Substitutions in a minibinder against the R-phenyllactate dehydratase activator

The target was the bacterial R-phenyllactate dehydratase activator.

Target sequence: MDNYFLGMDAGSTYLKAALIKDEKIISTAVLPTGIDCEKTAETLMNHICTEANINENQIKTITATGYSRRNIEVADSTISEITAHAKGVKLTAPSGICPRLLIDIGGQDSKIISLDAHGQILNFTMNDKCAAGTGKFLEVAADLLETSIDQIASLAEKSENPCQINSTCAVFAQTEIISLLAQKKSRNDILAGMHRSMANRIAKLARKYKTNGDILMTGGGAKNEALRLALEDELLCDIHEANYPQFNGAIGAALIGKKRYEKNK

Starting binder sequence: SADERFRRLFARLLRLREALRGAHTPEHWKLLPAGGAEWWYLYDQNQRYSDGWTEEQKRRFAALLIEAKSAYEDAAFRKEQWEKANQ

All structures and binding effects described here were predicted by computation, and none was measured.

1. The binder substitution R59M came out far behind the starting design, the first baseline, in the prediction. R59, on helix 3, had rested against target Q120. The methionine instead lay against target N46, and the binder sat in a shifted pose. Removing the charge at this position may have unsettled the original arrangement, and the new contact evidently did not compensate.

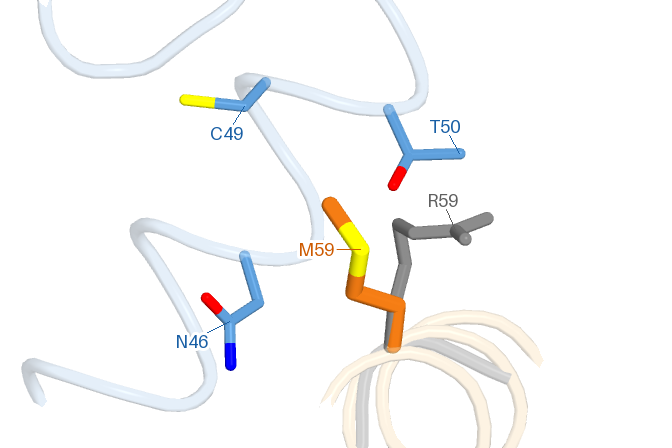
R59M with target N46, C49 and T50, the old binder laid onto the new pose; the old side chain is gray, the new one orange and the target residues blue. These views use one predicted model apiece and draw its polar contacts as dashes; the text goes by what most predictions agree on, which may be fewer bonds.

2. With F10Y+R12L+K69V, predicted affinity fell sharply. Positions 10 and 12, on helix 1, had no lasting contact with the target before or after. On helix 3, the long K69 side chain had leaned on target M126, which the short valine did not reach. Binder W39 also left M126, and the hydrogen bonds from binder S50 to target N123 and from the binder Q47 backbone to target K208 disappeared. Binder E55 gained a salt bridge to target R100, and binder A62 met target I121. Uncovering M126 was a plausible cause of the loss, although K69V was not tested alone.

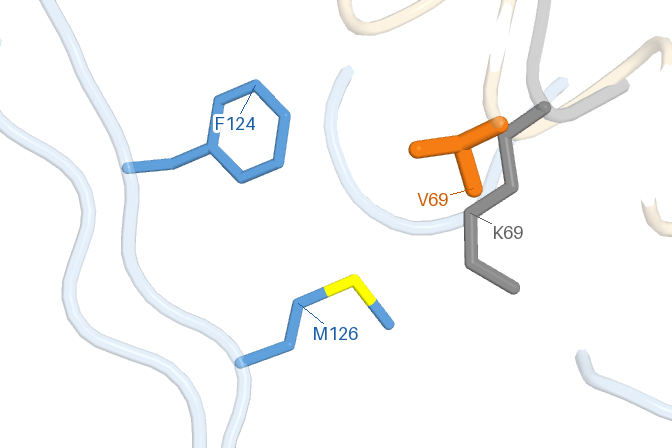
K69V with target F124 and M126.

3. L65V put the mutant far behind the baseline in the prediction. Both leucine and valine at this helix 3 position touched target F124, but neighboring contacts suffered. Binder W39 came away from target M126, Y43 lost its hydrogen bond to the M126 backbone, and S50 lost its bond to target N123. Binder E55 also ended up near the like charge of target D116. The shorter, beta-branched valine may have kept its hold on F124 only at the expense of the surrounding fit.

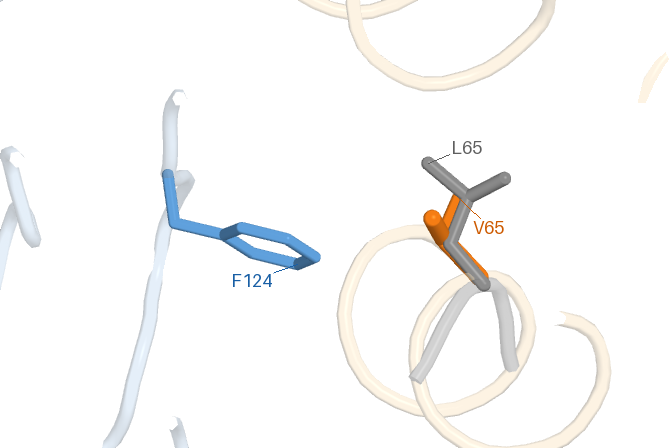
L65V beside target F124.

4. Predicted affinity fell steeply for Y43H+S50Y+R59S. In the baseline, Y43 on helix 2 lay across target F124 and M126 and hydrogen-bonded to the M126 backbone. Binder S50 bonded to target N123, and R59 touched target Q120. The mutant could not be placed reliably on the target, so its contacts were unknown. A smaller ring at 43, added bulk at 50 or lost reach at 59 could each have contributed.

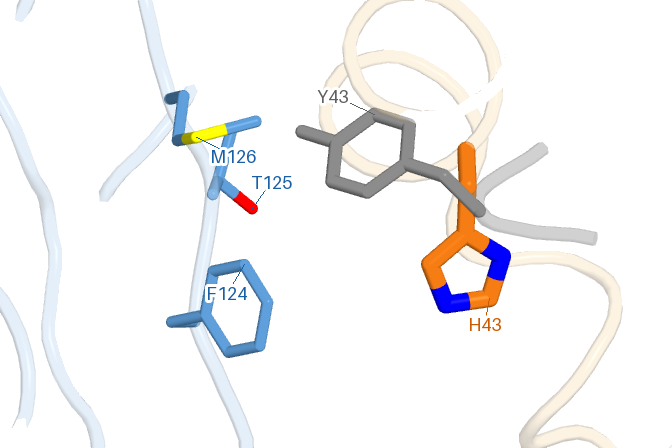
Y43H with target F124, T125 and M126, the mutant laid onto the earlier design's pose.

5. The single substitution W39N came out far behind in the prediction. The tryptophan, on helix 2, had covered part of target M126, and with asparagine no dependable binding arrangement emerged. A small polar amide is a poor substitute for a broad ring against methionine, which suggested that nonpolar cover mattered here.

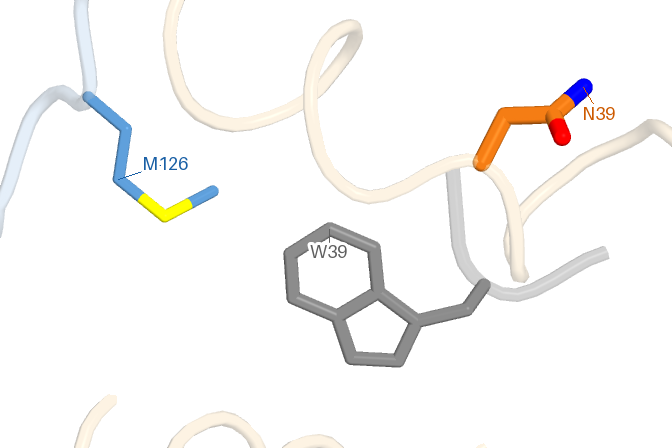
W39N with target M126, the mutant superimposed on the earlier design's pose.

6. Y43F+E73M+F77M brought a large fall in predicted affinity. Phenylalanine lacks the hydroxyl with which binder Y43 could bond to the target M126 backbone. On helix 3, E73 had formed salt bridges with target R69 and R70, and F77 had rested against R70; methionines supplied neither the charge nor the flat ring. The mutant's position on the target was uncertain, and the loss could not be assigned to any one substitution.

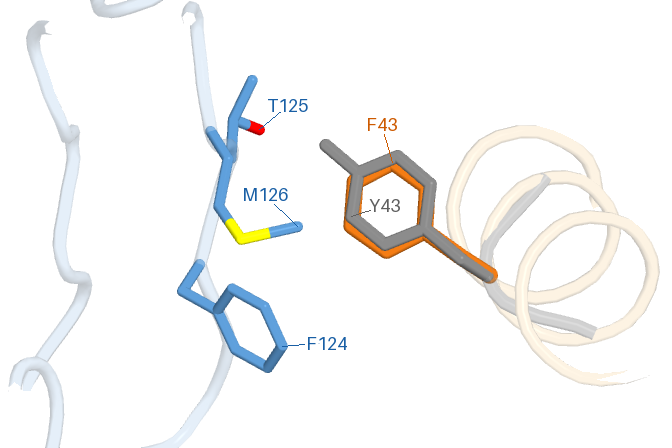
Y43F near target F124, T125 and M126, with the mutant placed in the earlier design's pose.

7. A19R+W40R+K58Q came out ahead in the prediction. On helix 2, W40 had lain against target M126, whereas arginine formed a salt bridge with target D128 and ran alongside target K129, despite their like charges. Position 19 on helix 1 made no steady contact in either form. K58 on helix 3 had only grazed target L122, and glutamine brushed both L122 and N123. Binder Q47 lost its hydrogen bond to target Y209. The new salt bridge was a possible source of the gain, but this mutant did not isolate it. All three substitutions were carried forward as the new baseline.

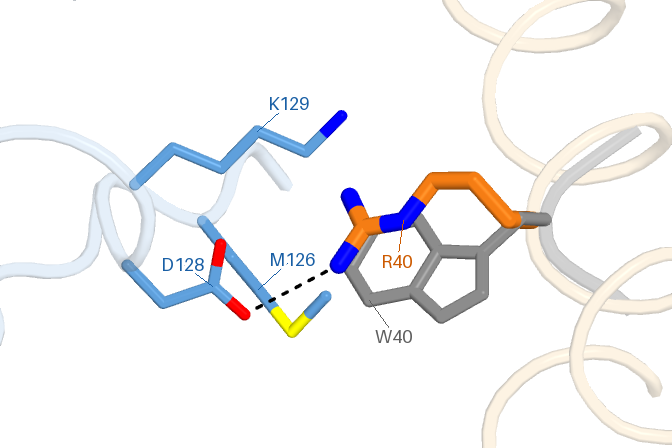
W40R with target M126, D128 and K129.

8. For R40M+Y43K+L65M, predicted affinity fell far below that of the new baseline. Methionine at 40 could not keep the salt bridge to target D128, and lysine at 43 put a flexible, charged chain where a ring had covered target F124 and M126. L65M changed another binder contact with F124. No trustworthy pose was found, so disruption of this nonpolar patch remained a likely but unproven explanation.

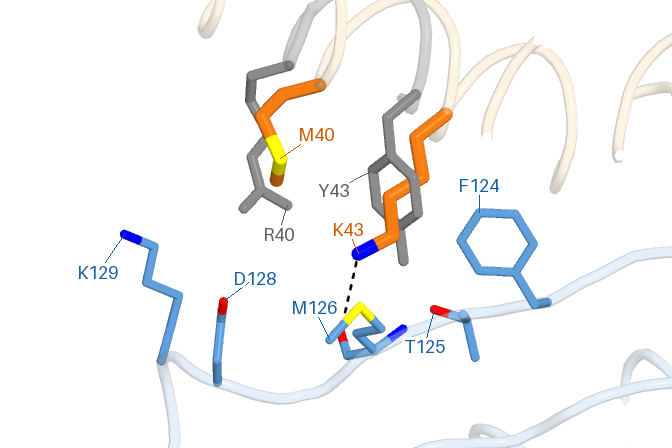
Y43K and R40M with target F124, T125, M126, D128 and K129.

9. The prediction placed Y43F+E55D+F77W far behind the baseline. The substitutions removed the hydroxyl of binder Y43, shortened the helix 3 side chain that touched target L122, and enlarged the ring next to target R70. The modelled complex was too uncertain to show new contacts. Both mutants containing Y43F had fared badly, consistent with a role for the hydrogen bond to the target M126 backbone, but both also changed binder F77 and another residue.

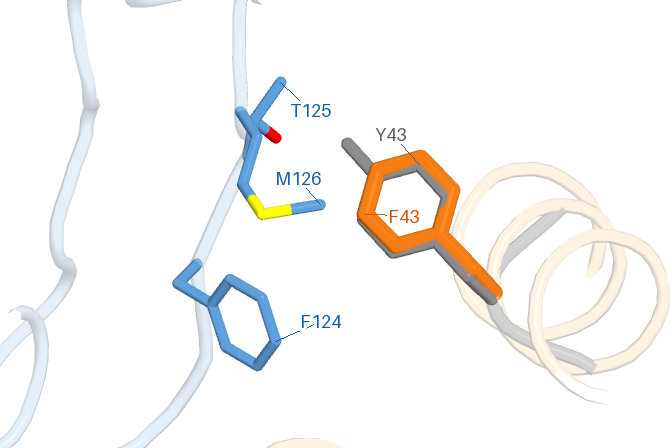
Y43F with target F124, T125 and M126, the mutant overlaid on the earlier design's pose.

10. Predicted affinity rose with S70D. The serine, on helix 3, had hydrogen-bonded to target R70 through its side chain and backbone. Aspartate kept the backbone bond and formed salt bridges with target R69 and R70, joining binder E73 and D74 in an acidic cluster opposite these arginines. As the only substitution, it accounted for the gain, most likely through better charge pairing. S70D was kept in the baseline.

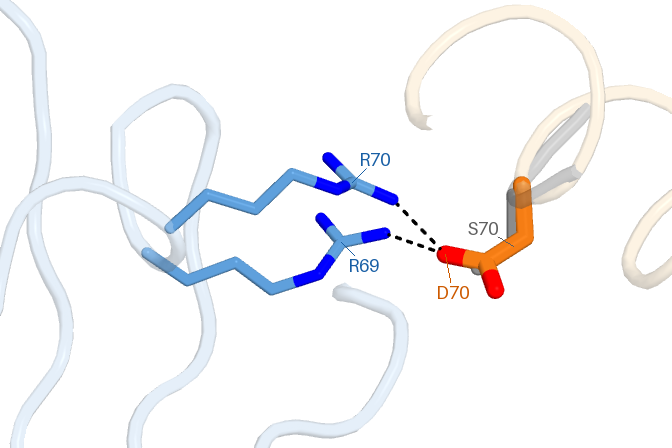
S70D with target R69 and R70.

11. R40W, a return to the starting residue, left predicted affinity about level. Arginine had paired with target D128 while sitting near the positive charge of target K129; tryptophan instead settled against target M126 and K129. A salt bridge with some repulsion and a broad nonpolar contact appeared to be of similar value here. This also cautioned against crediting W40R alone for the gain in mutant 7. The baseline retained R40.

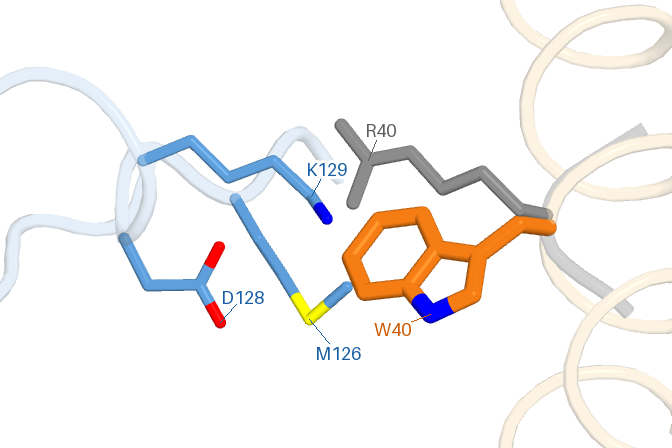
R40W with target M126, D128 and K129.

12. R40L+E55Q+R59H came out behind in the prediction. Leucine at 40 gave up the salt bridge to target D128 and only skimmed target K129, without the packing that tryptophan had offered. Glutamine at 55 stayed against target L122. Binder R59, which in this baseline formed a salt bridge with target D116, became a histidine that touched target Q120 and hydrogen-bonded to the target I121 backbone. Binder Q47 regained its bond to target Y209. The lost charge pairs may have outweighed these additions, though their separate effects were unresolved.

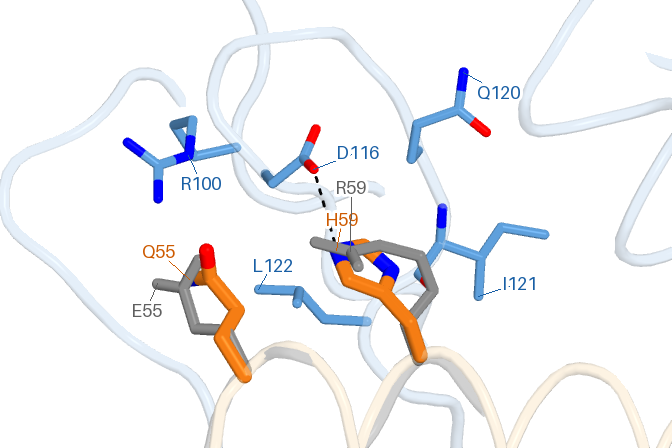
R59H and E55Q with target R100, D116, Q120, I121 and L122.

13. With E73Y alone, predicted affinity fell by a wide margin. The glutamate on helix 3 had paired with target R69 and R70, and the tyrosine mutant had no credible placement on the target. Aromatic rings can stack on arginine, but this position appeared to need the negative charge, the smaller size of glutamate, or both, even with binder D70 and D74 nearby.

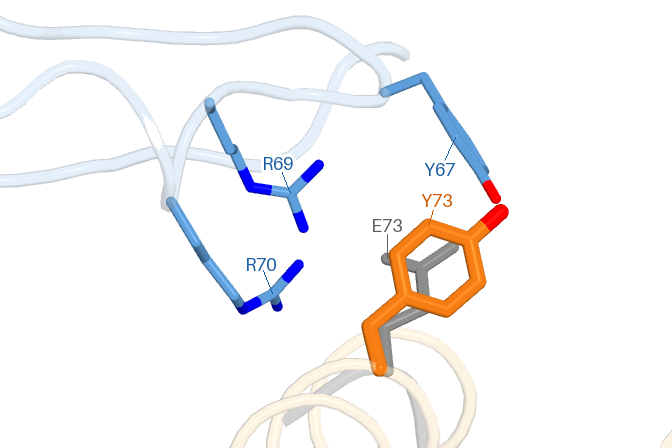
E73Y with target Y67, R69 and R70, the mutant laid onto the earlier design's pose.

14. A62K finished far behind the baseline in the prediction. The alanine methyl group on helix 3 had sat directly against target F124. A long, charged lysine probably could not fit beside that ring, although the mutant gave no reliable structure in which to confirm a clash.

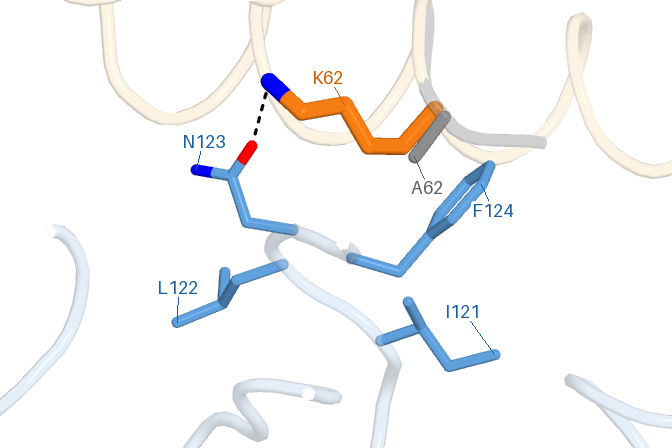
A62K with target I121, L122, N123 and F124.

15. Predicted affinity fell heavily with R40I+Q47E+K69R. In the baseline, Q47 on helix 2 lay against target T125 and hydrogen-bonded to it, while its backbone bonded to target K208. Glutamate has a similar shape but adds a charge and loses the amide's hydrogen-bond donor. Isoleucine at 40 could not pair with target D128, and arginine at 69 brought a bulkier charged group to the position facing target M126. The binding arrangement was left unresolved, and so was each substitution's share of the loss.

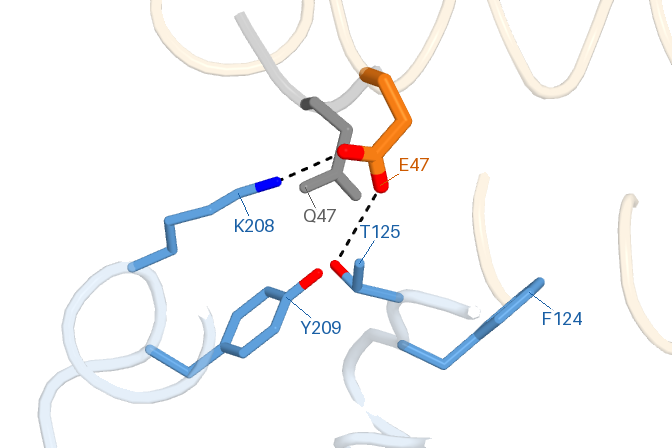
Q47E with target F124, T125, K208 and Y209.

The best design overall was mutant 10, which carried A19R+W40R+K58Q+S70D. It came out ahead of the starting design in the prediction, and its interface was modelled with confidence.

Final binder sequence: SADERFRRLFARLLRLRERLRGAHTPEHWKLLPAGGAEWRYLYDQNQRYSDGWTEEQQRRFAALLIEAKDAYEDAAFRKEQWEKANQ

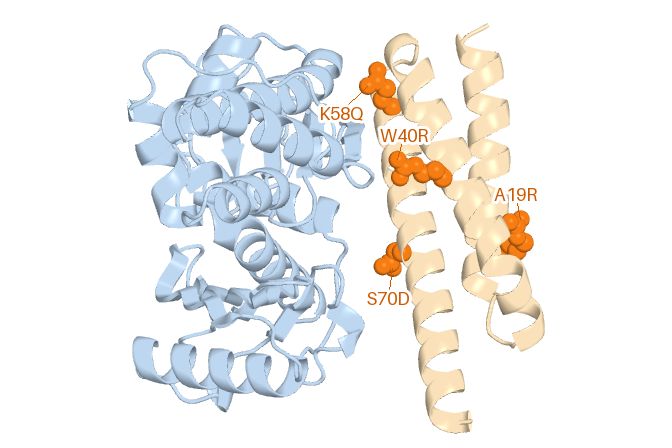
The whole final complex, with the target pale blue, the binder pale orange and the side chains that differ from the start as orange spheres.

The predictions favored a binder that covered target F124 and M126 closely, using helices 2 and 3. On the binder this meant aromatic W39 and Y43, the latter also bonding to the target backbone, a small A62, and the nonpolar reach of L65, I66 and the K69 chain. Single substitutions argued against a small polar residue at 39, a long charged one at 62 and a shorter branched one at 65. The evidence for Y43 and K69 came only from combined substitutions, and I66 was never varied.

Opposite target R69 and R70, the predictions favored acidic side chains at binder positions 70 and 73, accompanied by D74 and the F77 ring. Binder N46, Q47 and S50 supplied hydrogen bonds to target N123 and T125, though none was tested alone. Arginine was preferred at binder position 59, near target D116, while position 40 accepted arginine or tryptophan about equally. The changes to avoid, by these predictions, were those that thinned or crowded the cover over target F124 and M126, or removed the charge from binder positions 59 and 73.